Substitutions in a minibinder against a Legionella israelensis sensor kinase

A phenylalanine near the start of a target helix was the most distinctive residue of this site, offering an aromatic ring among polar neighbours. The target was the two-component sensor and regulator histidine kinase response regulator of Legionella israelensis, possibly a single domain of it. All structures and binding effects described here were predicted by computation, and none was measured.

Target sequence: MHLLIVEDNSFNANCLQRLLETVSNDLKINLVNNSTEASSMIKSNPPDCIILDGDLGVTDGLNCHGPALAEVIWQHYPHMHIIAWTDSEAMRQAFKAVYNLHGKSFNEYCCWPKIVSQERLHKSMAYFNQQFHSVRKNPVAEDVFYLNTIG

Starting binder sequence: LKGKTKGMSPAELYKVYAKEIEKMDAETGPDDDNYQQKLIDIANDAVDDLKEKLPKKEAAELLKKFQKLGMEYTEGFEKRRKEYERRKKQ

The two are predicted to dock like this:
Amino acid sequence: MHLLIVEDNSFNANCLQRLLETVSNDLKINLVNNSTEASSMIKSNPPDCIILDGDLGVTDGLNCHGPALAEVIWQHYPHMHIIAWTDSEAMRQAFKAVYNLHGKSFNEYCCWPKIVSQERLHKSMAYFNQQFHSVRKNPVAEDVFYLNTIG
Amino acid sequence: LKGKTKGMSPAELYKVYAKEIEKMDAETGPDDDNYQQKLIDIANDAVDDLKEKLPKKEAAELLKKFQKLGMEYTEGFEKRRKEYERRKKQ
């Protein structure tokens, strides 16, 4: 599974990468620090899932923050899996609005606090990995995750 | 530093590497462009020690403590850098 982390704080991005490595040995992780690098990476080497920080350095000429970048990504890649990664309630609500606009479920698997539990990581990775296999195969009806959210 | 941490508990490892962060912070001026990388290097040394010595679950818990600590030090550095840039404009 190929993950792209988009976070302007390199220390936070490194910590998340190292934490993800504790839950799976089968991850390819790329880190980018701004929306411009993210756009280039998505074009040249599209990830399976993108983890977006809410604040992406609003001074980078694209004036992007995580919700704005998610909007642009889904306009070009309608099936991209995106995880909102923020401690800000205001930013969470902004992400939720973009998810709803694009018909995406906004749940605990796709919305993380900055310091993420190992349990949340396991469940989210299993959820998104199952989404990949469902697209490539015709699974039996009971392979769908049972979520407490509308999805 | 790895050779000096042999046999340490998770709490002892945390204290050793937290002190390394504190020392790095005290020695690093607000004009330094490598603060984040210095934090990363210390945290990665700690995680490498943890992975060699501890179960994955304990290593992950300690990494979360380092992330929280590093976020606090980053915030402090950013405040000092912002003040430095403001005064430099004078």

The 90-residue binder met the target with its second and third helices. The second ran past the target's phenylalanine, Phe11, and on to Asn14 and Arg18. The third lay against the target's Cys15 and Leu19 and a loop containing Ile115. Each round was made from, and compared with, the best design up to that point, called the template. All substitutions were in the binder.

In round 1, Asn44Asp was predicted to be harmless but no improvement. On the second helix, Asn44 had hydrogen-bonded to the target's Asn14 and Arg18. Aspartate kept the bond to Asn14 and formed a salt bridge with Arg18. The binder's Asp48 already paired with that arginine, which may explain why more negative charge added little. The template was unchanged.

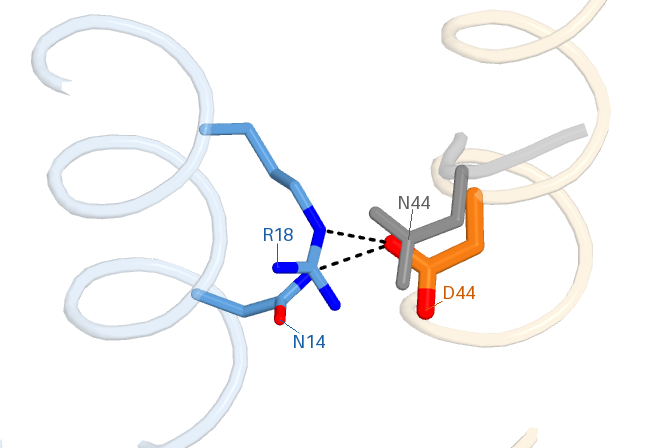
Asn44Asp beside the target's Asn14 and Arg18, with the old side chain in gray, the new one in orange and target residues in blue. Each close-up shows one of several predicted models, with close polar atoms joined by dashes; the text goes by what most predictions agree on, which may be fewer bonds.

Round 2 combined Leu39Met, Ala43Gly and Asn44Ala, and scored far below the template. The variant could not be placed reliably on the target. In the template, Leu39 and Ala43 rested against the target's Phe11, while Asn44 bonded to Asn14 and Arg18. Glycine tends to loosen helices and alanine has no side-chain hydrogen bonds, but the loss could not be assigned to any one substitution. The set was discarded.

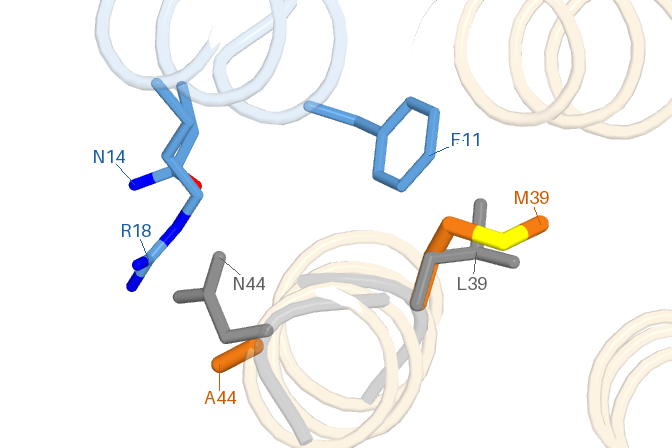
Asn44Ala and Leu39Met with the target's Phe11, Asn14 and Arg18.

Tyr14Phe, in round 3, was computed to be neutral and was not retained. This position lay on the binder's first helix, where neither ring made lasting contact with the target, so removing the hydroxyl had little to act on at the interface.

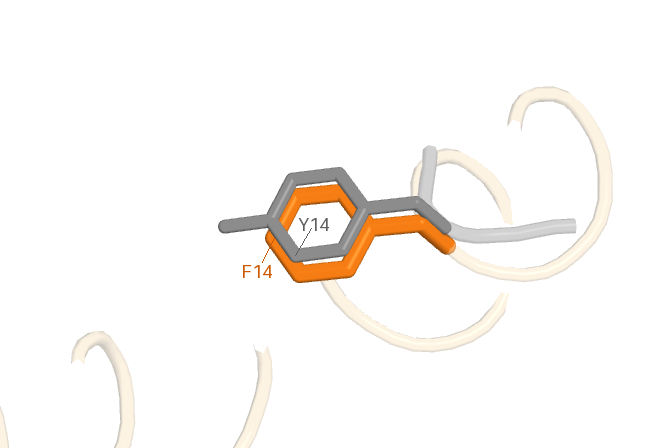
Tyr14Phe, with no target residue near enough to be drawn.

In round 4, Val47Leu scored about level with the template. Both side chains leaned from the second helix against the target's Arg18, whose hydrocarbon stem can serve as a nonpolar surface. The longer leucine found no new partner, and valine stayed.

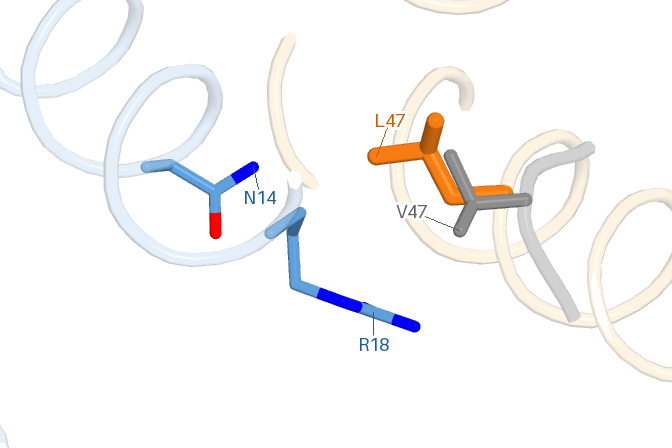
Val47Leu near the target's Asn14 and Arg18.

The round 5 set of Gln36Val, Leu39Ile and Leu63Tyr was computed to be highly unfavorable and was dropped. No dependable binding arrangement emerged. In the template, Gln36 hydrogen-bonded to the backbone of the target's Phe11, Leu39 lay against that residue, and Leu63 reached from the third helix to Arg18 and Leu19. Valine could not supply the hydrogen bond, isoleucine branched differently, and tyrosine brought a hydroxyl to a largely nonpolar spot. Any of these might have contributed.

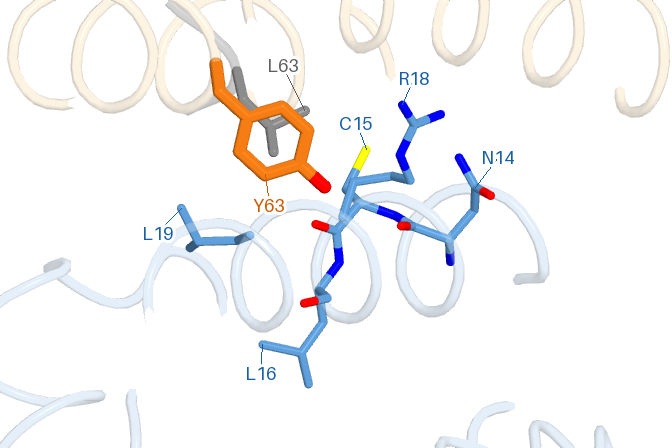
Leu63Tyr, overlaid on the template's pose, among the target's Asn14, Cys15, Leu16, Arg18 and Leu19.

Round 6 introduced Gln36Ser, Leu39Met and Asn44Arg, and was also far inferior by the score. Again the binder's placement was uncertain. Serine may have been too short to reach the backbone of the target's Phe11, and arginine at position 44 would have faced the like charge of Arg18. Rounds 2, 5 and 6 all replaced Leu39, which suggested that its fit against Phe11 mattered, although it was never changed alone. The starting design remained the template.

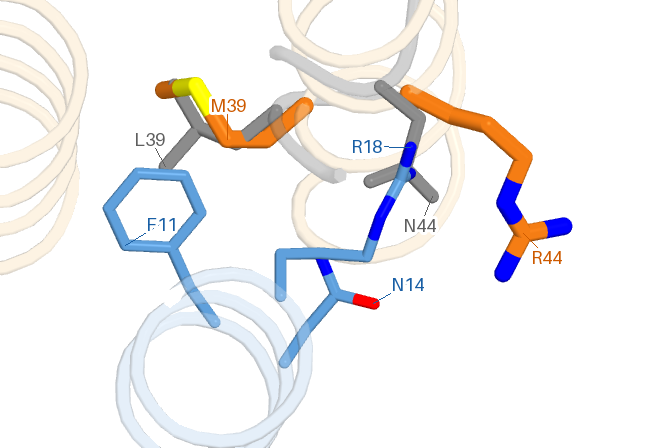
Asn44Arg and Leu39Met, overlaid on the template's pose, with the target's Phe11, Asn14 and Arg18.

In round 7, Asn44Asp, Ala60Val and Leu63Phe together scored above the template. Asp44 again bonded to the target's Asn14 and paired with Arg18. On the third helix, Ala60 had touched Gln118, whereas valine met Leu19 and Thr22. Phe63 exchanged leucine's contact with Leu19 for one with Cys15 and still touched Arg18. The binder's Lys51 and Lys56 also settled against Thr22. Because Asn44Asp alone had been neutral, fuller nonpolar packing was a plausible source of the gain, though the individual shares were unresolved. All three substitutions were carried forward.

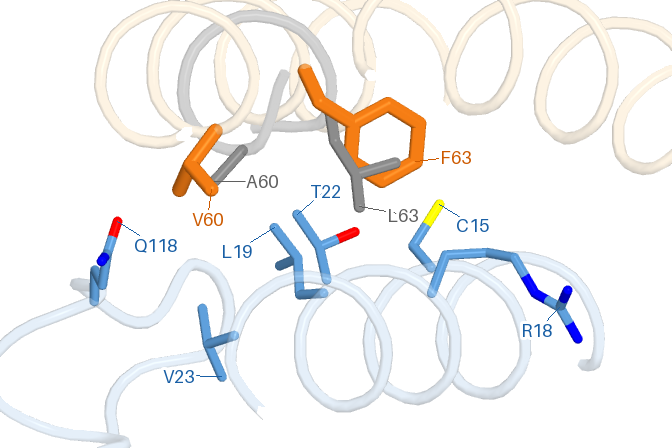
Leu63Phe and Ala60Val with the target's Cys15, Arg18, Leu19, Thr22, Val23 and Gln118.

Glu78Leu, in round 8, was predicted to be harmful and was rejected. Glu78, farther along the third helix, had only grazed the target's Asn9, and leucine made no persistent contact. The binder's Lys51 and Lys56 lost touch with Thr22, while Val60 gained Gln118. A nonpolar group may have been ill suited to this polar edge, but the local contacts did not clearly explain the decline.

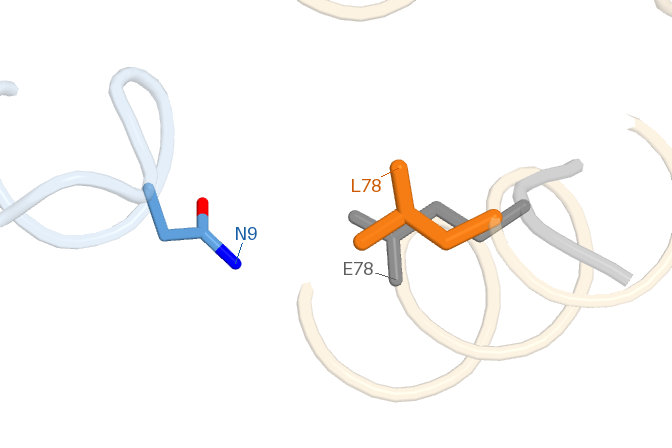
Glu78Leu near the target's Asn9.

Round 9 returned to Val47Leu, which this time was computed to be favorable. Leucine lay against the target's Arg18, as valine had. The binder's Phe63 no longer touched that arginine, and Gln67 lost its hydrogen bond to the backbone of the target's Lys114, so the contacts offered no obvious reason for the gain. The contrast with round 4 suggested that leucine's value depended on the substitutions adopted since. Leu47 joined the template.

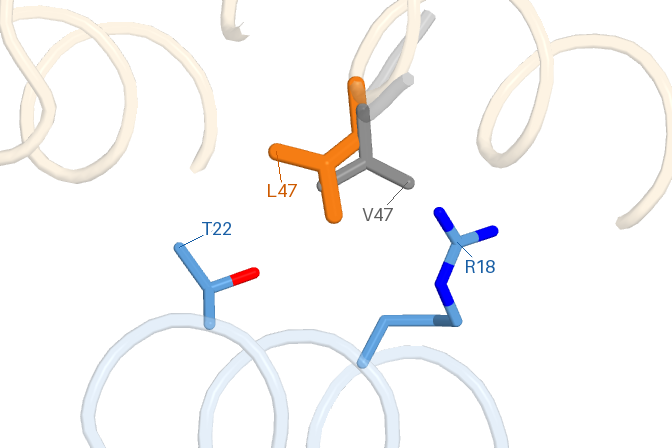
Val47Leu with the target's Arg18 and Thr22.

In round 10, the reversion Asp44Asn was predicted to make little difference. Asparagine gave up the salt bridge but hydrogen-bonded to the target's Asn14 and Arg18 and rested against the arginine. The binder's Gln67 regained its backbone bond. As in round 1, the charge at position 44 appeared dispensable. Asp44 was kept.

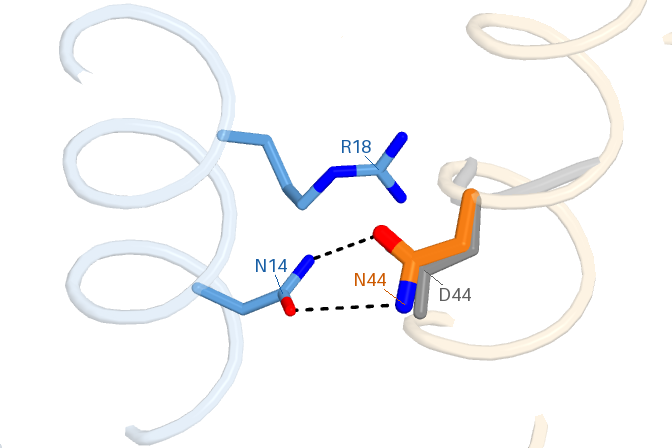
Asp44Asn beside the target's Asn14 and Arg18.

Round 11 combined Asp48Ser, Val60Ile and Lys64Phe, and scored roughly even with the template. Serine lost the salt bridge to the target's Arg18, and Ile60 kept Thr22 and Gln118 but lost Leu19. On the third helix, Lys64 had touched only Ile115, whereas phenylalanine spread across Leu19, Ile115, Val116 and Ser117. Gains and losses may have cancelled, and none of the three was adopted.

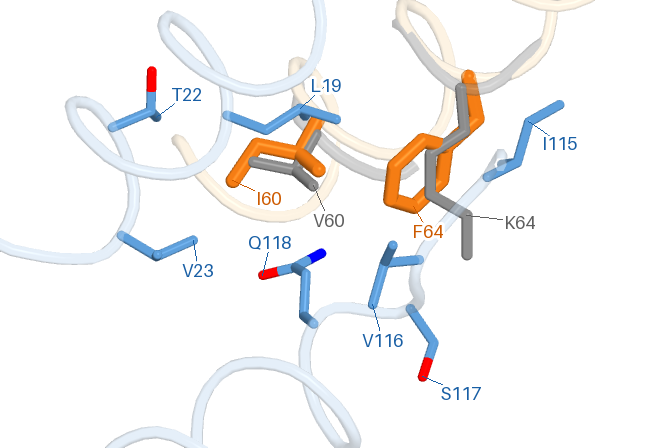
Lys64Phe and Val60Ile with the target's Leu19, Thr22, Val23, Ile115, Val116, Ser117 and Gln118.

Phe63Ala, in round 12, was predicted to be very harmful. The ring had covered the target's Cys15, which alanine could not reach, and the binder's Lys51 and Lys56 also parted from Thr22. This single substitution indicated a need for nonpolar bulk at position 63, probably to fill space in the middle of the interface. Phe63 stayed.

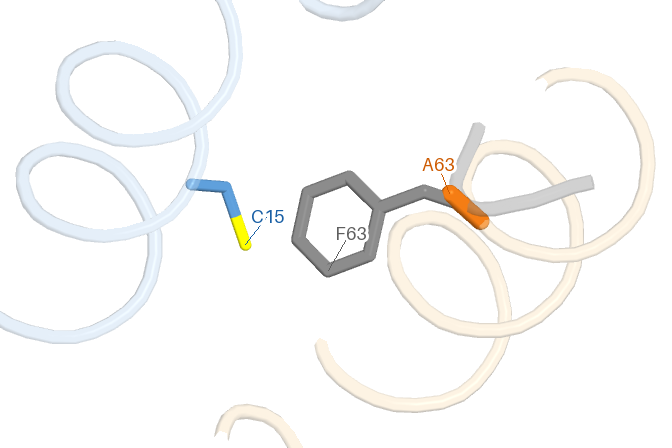
Phe63Ala opposite the target's Cys15.

In round 13, Asp44Gln was inferior by the score and was set aside. Glutamine still touched the target's Arg18 but made neither the salt bridge nor the hydrogen bond to Asn14. Since uncharged asparagine had been tolerated, the likely fault was the extra methylene, which would move the polar group out of register with its partners.

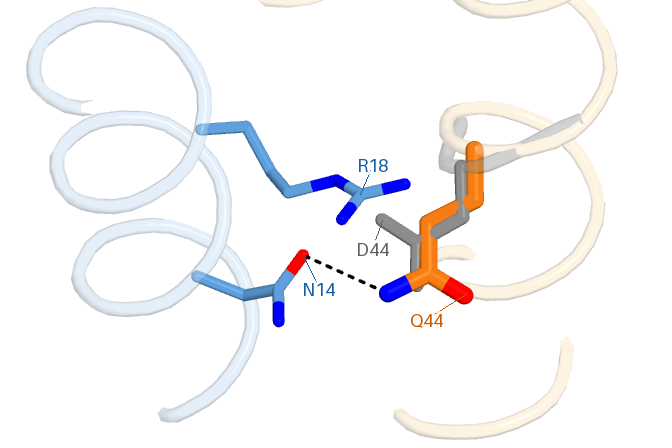
Asp44Gln beside the target's Asn14 and Arg18.

Lys64Leu, in round 14, was predicted to be helpful. Leucine kept lysine's contact with the target's Ile115 and added Leu19, while the binder's Gln67 recovered its bond to the backbone of Lys114. A nonpolar side chain presumably suited this hydrophobic patch better than a flexible, charged one. Phenylalanine had reached the same patch in round 11, but its own effect there was not separable. Leu64 entered the template.

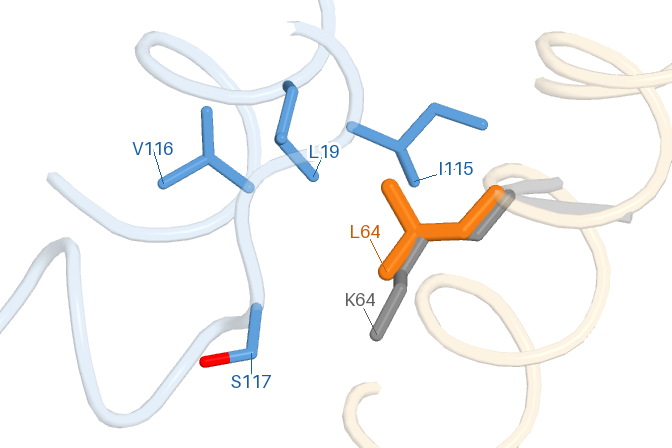
Lys64Leu with the target's Leu19, Ile115, Val116 and Ser117.

In round 15, Thr74Ser was computed to be neutral and was not adopted. On the third helix, threonine had only brushed the target's Asn9 and Phe11. Serine hydrogen-bonded to Asn9, as did the binder's Glu78, but Gln36 and Gln67 lost their bonds to the target backbone, possibly offsetting the new ones.

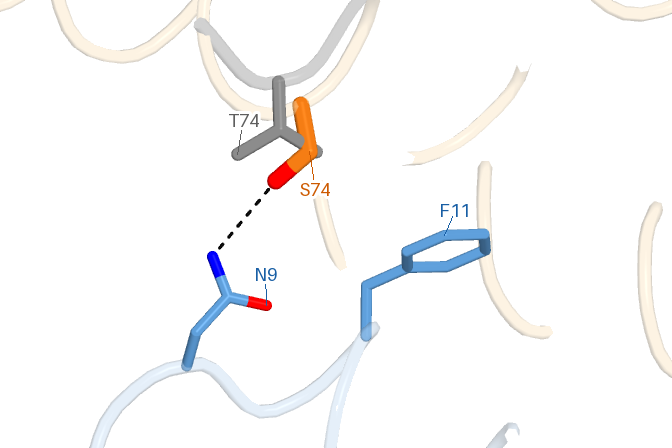
Thr74Ser near the target's Asn9 and Phe11.

The best design overall was that of round 14, carrying Asn44Asp, Val47Leu, Ala60Val, Leu63Phe and Lys64Leu. It scored far above the starting design, and its interface was modelled with confidence.

Final binder sequence: LKGKTKGMSPAELYKVYAKEIEKMDAETGPDDDNYQQKLIDIADDALDDLKEKLPKKEAVELFLKFQKLGMEYTEGFEKRRKEYERRKKQ

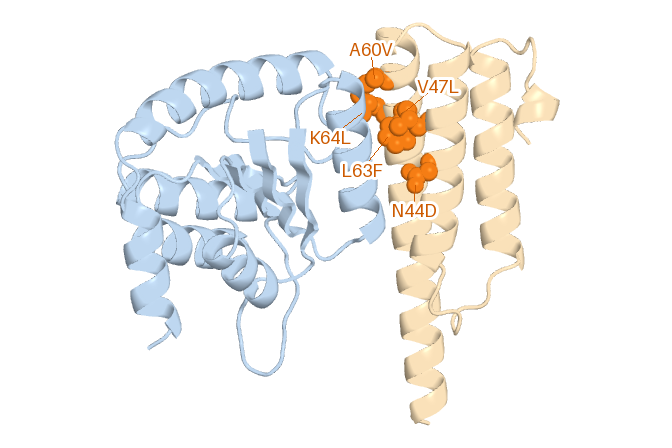
The final complex, with the target in pale blue, the binder in pale orange and side chains that differ from the start as orange spheres.

The predictions favored a binder whose third helix covered the target's Cys15, Leu19 and Ile115 with nonpolar side chains: a bulky one such as phenylalanine at position 63, leucine at 64 and, less certainly, valine at 60. At the target's Asn14 and Arg18, they favored a short hydrogen-bonding residue, aspartate or asparagine, at binder position 44, with leucine at 47 in the improved background. The best design also retained Gln36, Leu39 and Ile40 around the target's Phe11, Asp48 against Arg18, and Gln67 against the loop, although none was tested alone. The predictions argued against shrinking position 63 to alanine, lengthening position 44 to glutamine, placing leucine at the peripheral position 78, and making combined changes that disturbed the residues around Phe11.